Student: The target is a putative regulator from Donghicola, possibly one domain of it: MARLLLCDDDPMYSLALSALLGDWGHSVKTTETAQEALDHLASHTVDLAILDVVMPGGGGVSLLHQIKDLYPNLPTIVCTGRDFLFETPLMEIGMEKADEKIKKTIDPADLLAVINRLLKQAKKVG

The starting nanobody, numbered sequentially like the target, is: QVQLVESGGGLVQTGDSLRLSCAASGRTSRIYVMGWFRQAPGKERELVAAIFTSSGVTYYADFAKGRFTISRDNAKNMLYLRMSSLKPEDTAVYYCAAGRGLYGFTKPEGYDYWGQGTQVTVSS

Modelled complex:
């Protein structure tokens, strides 16, 4: 059981992913904006965050940097639904701070493995 | 590696009910979403309903809400679509689909395996 934060403005992907994560035994808070995500982090314990990289500077990349500044030990996964977001060098540099980068098309079993690995690594630090 | 076989289509009257079935076989352990799609002549294939295989959470297209029910038999690898209050505009070939991922489940591109389709015809 881990307390997960999902920040993604795609309601269909949020529905699907939160249903899967809940079935795996995690508690999931979904947020649609960076501000909602930061507000939740300020008042609740979160064990891992999953952030959609929708727009550089205005979305998931900016949120990633703020989270790492405020919560440097919080494992953070960034995800995207389209390869065009990974096609620029600026996006690759902006996502360097993430503990893991995935495509939303990832096999769910592989996503579970990434989450479990990051949660185990965080327990060793904390 | 997954085969899907639909059954239960046919000719019915406006207002009737009909239950479609889809038998899934093969390597189904990596199927995370199943859905029903339909395609009327000259139109694109569109989602009717989807169900996530582990959680049982469902999603319905607007036209299906309140009239159609998607369900799954966990033990038998069977997917069902119960359609009630059928209208002539529901006339289409109905397809069972299965996907290995969660992203894009409202679109045909989000699904990896498809059945052959079963015709549903609703007369006035």

Tutor: All structures and binding effects here come from computation rather than measurement.

Student: What does V57Q+Y59S+R100A do to the binder?

Tutor: Predicted affinity falls. In CDR2, Y59 lies against target M12 and L15, whereas serine only grazes M12. Position 57 still meets target A19, and position 100 stays marginal. Losing the aromatic ring is the likeliest cost, though no substitution is isolated.

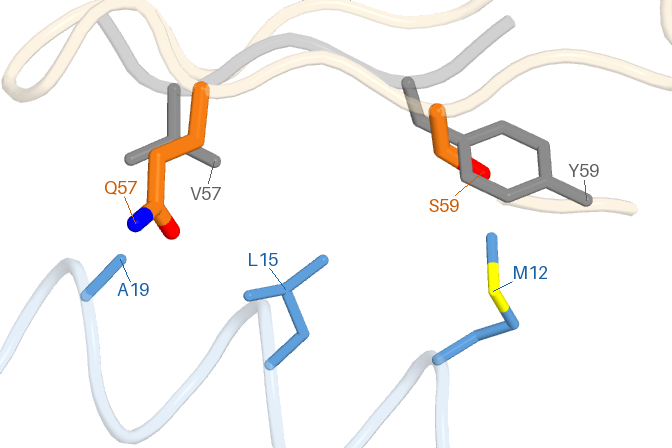
V57Q+Y59S near target M12, L15 and A19, with old side chains gray, new ones orange and target residues blue. Only one of the repeated predictions is pictured each time, with dashes for its possible hydrogen bonds; the discussion ignores those that don't recur across predictions.

Student: And F52L+S55R, on the starting design?

Tutor: Predicted affinity rises, making this the running best. Leucine keeps phenylalanine's contact with target A16, while position 55 trades target A19 for a salt bridge with D23. That charge pairing plausibly helps, but binder Y32 also gains a hydrogen bond to target D107, and either CDR2 substitution could contribute.

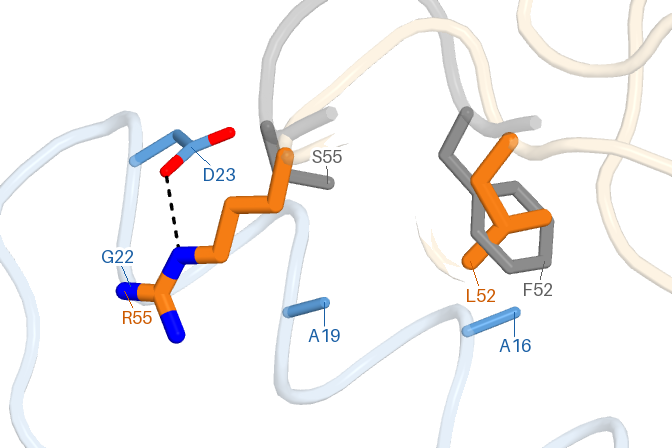
F52L+S55R beside target A16, A19, G22 and D23.

Student: What about R100Y+Y103F in CDR3?

Tutor: The pair lowers predicted affinity. In the running best, R100 forms a salt bridge with target D107, which neutral tyrosine can only rest against. Without its hydroxyl, position 103 loses target R82 and T105. Either polar group may matter.

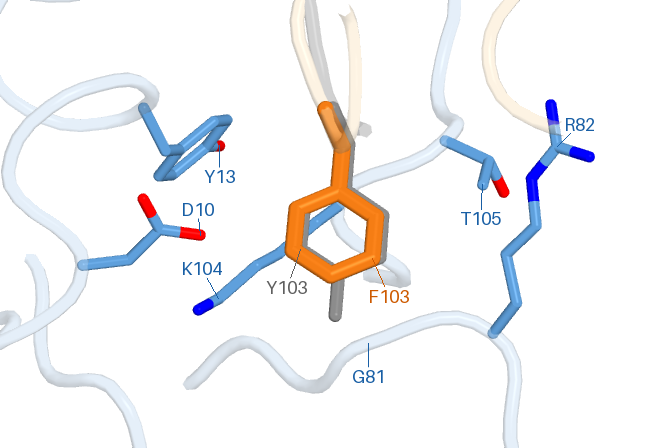
Y103F among target Y13, G81, R82, K104 and T105.

Student: How does Y103T+E109Q fare?

Tutor: Predicted affinity falls sharply. Threonine keeps target Y13 and K104 but loses G81, R82 and T105, suggesting it is too short for this site. The backbone hydrogen bond from binder 109 to target R82 also disappears.

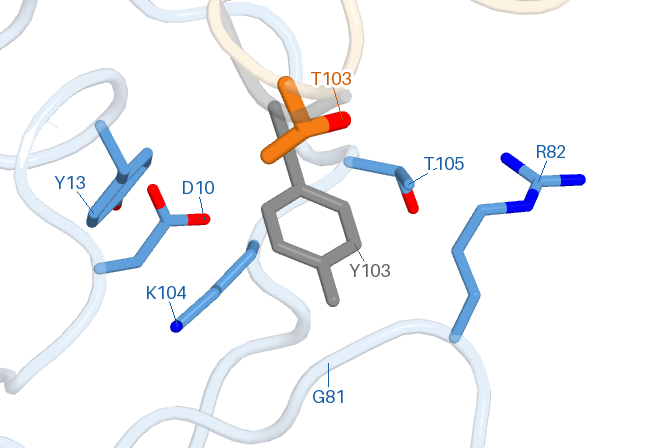
Y103T with target Y13, G81, R82, K104 and T105.

Student: What follows from R30K+Y59W+G101Y?

Tutor: A fall in predicted affinity. K30 keeps the salt bridge to target D107 but loses arginine's packing. W59 covers more of the target helix, and Y101 reaches target T105 and I106. Meanwhile binder Y103 loses target R82 and T105, so the added bulk may displace useful contacts.

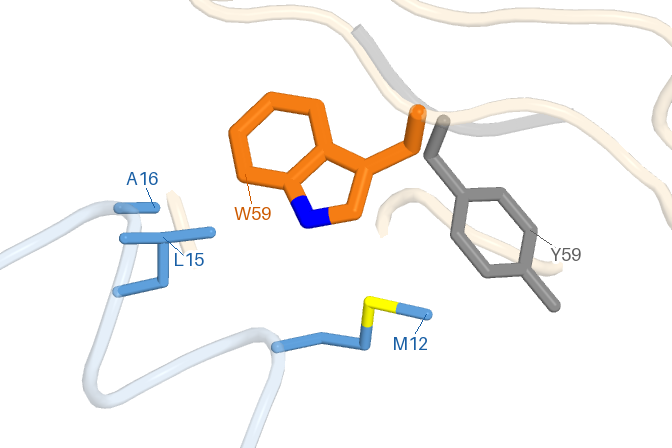
Y59W beside target M12, L15 and A16.

Student: And L52G+Y103F?

Tutor: Predicted affinity falls steeply, and no reliable binding arrangement emerges. Glycine removes the side chain that meets target A16, and phenylalanine again drops the hydroxyl. Both sites may weaken, but there are no dependable new contacts to confirm that.

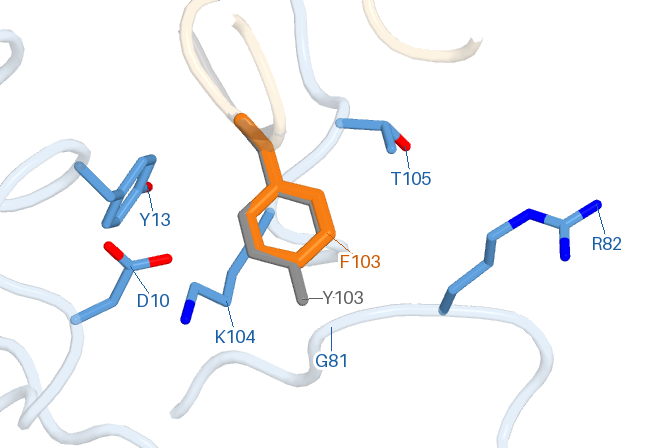
Y103F near target Y13, G81, K104 and T105.

Student: What happens with Y32K+G101K?

Tutor: Predicted affinity again falls a long way, leaving the binder's placement uncertain. Y32, in CDR1, ordinarily touches target L20, W24 and P108 and hydrogen-bonds to D107, while binder G101 skims target I106 and P108. These largely nonpolar surroundings probably suit lysines poorly.

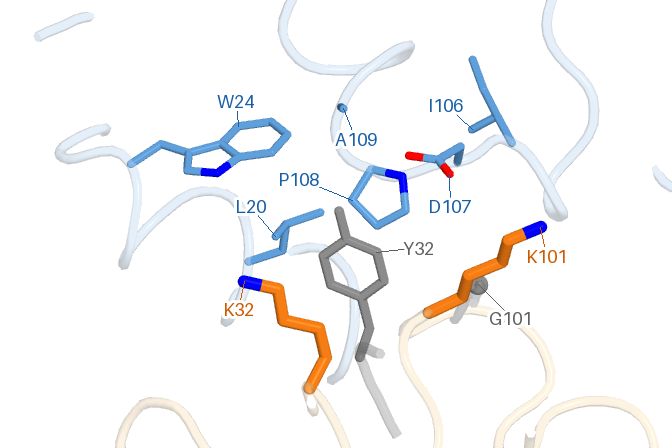
Y32K+G101K with target L20, W24, I106, D107 and P108.

Student: How about M34L+F105W?

Tutor: This raises predicted affinity and becomes the running best. In CDR3, tryptophan preserves the packing against target M12 and A16 and adds a hydrogen bond to M12's backbone. Its ring NH offers a donor that phenylalanine lacks, a plausible benefit. Position 34 has no lasting target contact, though an indirect contribution is possible.

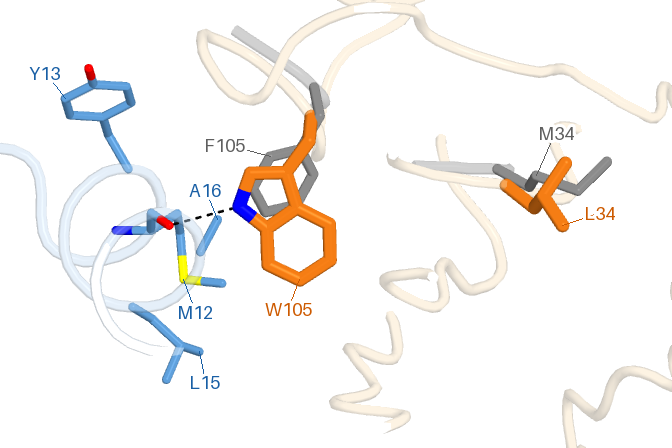
M34L+F105W with target M12, Y13, L15 and A16.

Student: What does adding S54K+L102Y do?

Tutor: There is a large fall in predicted affinity, which the contacts explain poorly. Like leucine, Y102 meets target Y13, A16, L17, L20 and P108, while K54 keeps target L20 but loses D23. Tyrosine may be too bulky or polar for that hydrophobic pocket, or lysine's charge may be unwelcome beside L20.

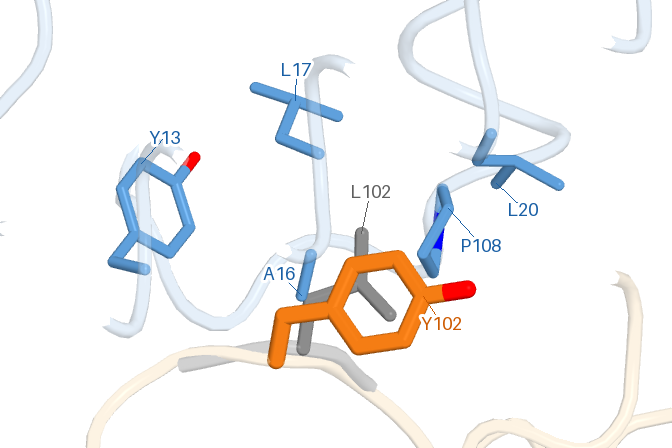
L102Y among target Y13, A16, L17, L20 and P108.

Student: And W105Y+T106D?

Tutor: Predicted affinity holds about level, so the running best stays. Tyrosine retains tryptophan's packing and its hydrogen bond to target M12's backbone, suggesting either ring can serve. Aspartate still touches M12. Binder Y32 loses hydrogen bonds, without an evident net cost.

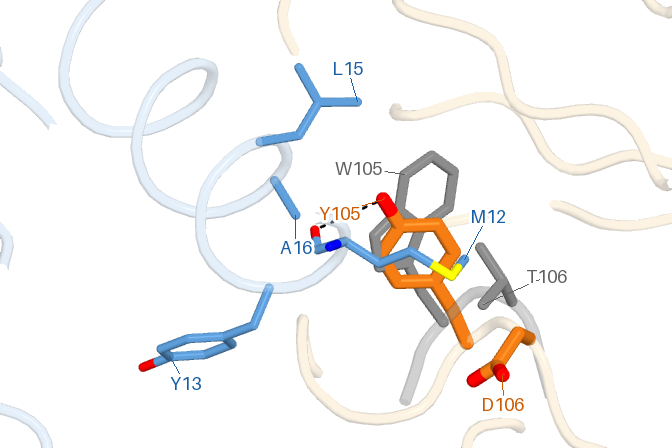
W105Y+T106D beside target M12, Y13, L15 and A16.

Student: What comes of S54A+V57I+G99A?

Tutor: A rise in predicted affinity, and all three carry forward. A54 sits against target A19 and L20, where serine meets L20 and D23. I57 keeps valine's contact with target L15, which binder L52 now also reaches. A better hydrophobic match to this helix is a reasonable inference, although A99, without stable target contact, could act by shaping CDR3.

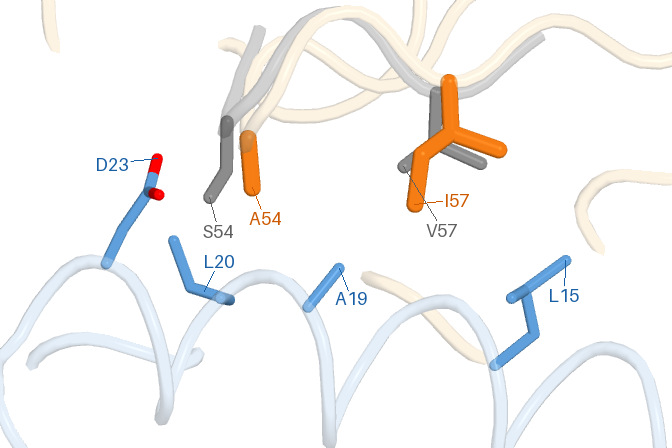
S54A+V57I near target L15, A19, L20 and D23.

Student: How does Y32F+L52F+T106S compare with that?

Tutor: Predicted affinity falls markedly. F32 retains target L20 but loses target P108 and the hydrogen bond to D107. F52 extends to target A19 while binder A54 leaves L20, and S106 still meets target M12. The missing hydroxyl or a shifted CDR2 could be responsible.

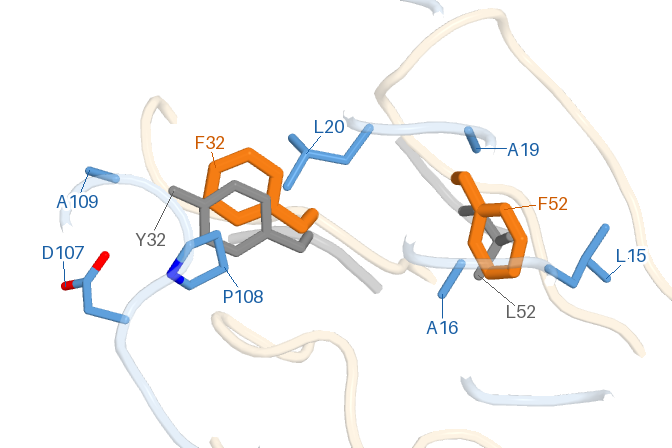
Y32F+L52F with target L15, A16, A19, L20, D107 and P108.

Student: And Y32W+L52K+R100K?

Tutor: This also lowers predicted affinity greatly. W32 keeps a hydrogen bond to target D107 and adds W24, and position 100 remains peripheral. K52, however, gives up target L15 and A16, and binder W105 loses A16 too. A charge facing that nonpolar patch is the leading suspect, though tryptophan's bulk may contribute.

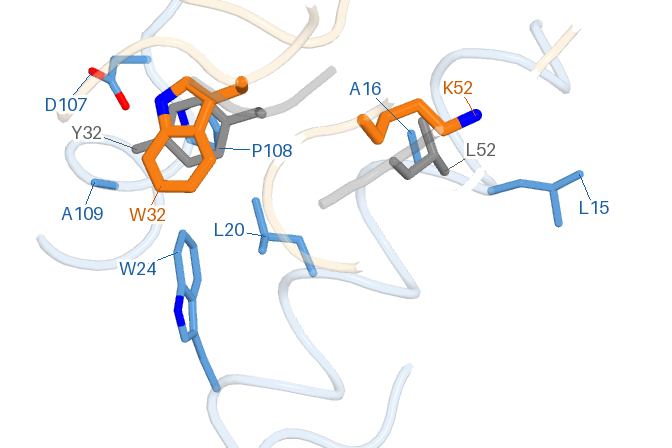
Y32W+L52K with target L15, A16, L20, W24 and D107.

Student: What about S29D+P108A in the binder?

Tutor: Predicted affinity is essentially unchanged, and neither substitution is kept. These CDR1 and CDR3 positions make no persistent target contact before or after, which probably explains their tolerance.

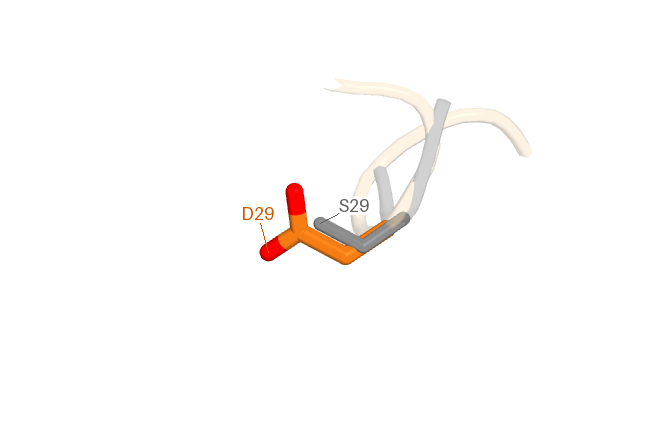
S29D, with no target residue close enough to draw.

Student: What does L52F+L102K do?

Tutor: Predicted affinity falls heavily, with no trustworthy model of the complex. L102 ordinarily nestles among target Y13, A16, L17 and P108, where burying a charge is likely costly. The larger ring at 52 may add to the penalty.

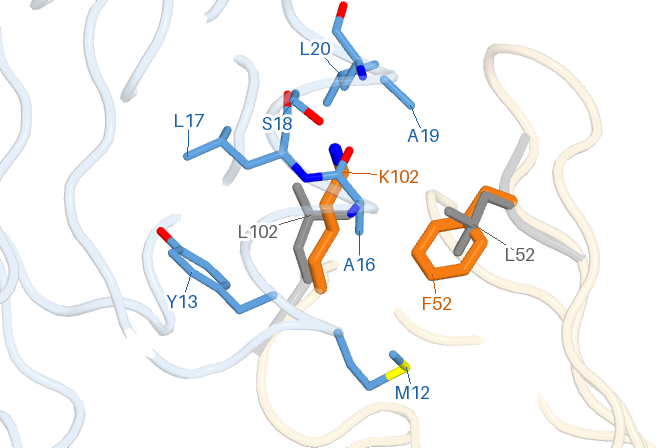
L52F+L102K laid onto the earlier design's pose, near target Y13, A16, L17 and L20.

Student: Which design is best overall?

Tutor: The one carrying M34L+F52L+S54A+S55R+V57I+G99A+F105W. Its predicted affinity is far above the starting design's, and its interface is confidently modelled. Its sequence is: QVQLVESGGGLVQTGDSLRLSCAASGRTSRIYVLGWFRQAPGKERELVAAILTARGITYYADFAKGRFTISRDNAKNMLYLRMSSLKPEDTAVYYCAAARGLYGWTKPEGYDYWGQGTQVTVSS

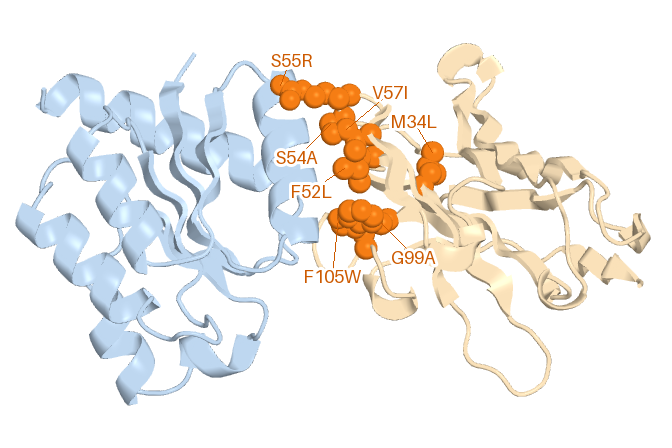
The whole final complex, with the target pale blue, the binder pale orange and side chains that differ from the start as orange spheres.

Student: What does this target want from a binder?

Tutor: The predictions favor nonpolar packing along the target helix from M12 to L20, flanked by polar contacts. In CDR2, that means leucine at 52, alanine at 54, isoleucine at 57 and tyrosine at 59, with arginine at 55 pairing with target D23. In CDR3, they favor leucine in the pocket at 102, tyrosine at 103 spanning target Y13 and the nearby loops, and an aromatic hydrogen-bond donor at 105 for target M12's backbone. In CDR1, R30 and Y32 engage target D107.

They disfavor lysine at 32, 52 or 102, glycine or phenylalanine at 52, tyrosine at 102, and trimming the tyrosines at 32, 59 or 103. Because the substitutions come in groups, each single-position preference remains an inference.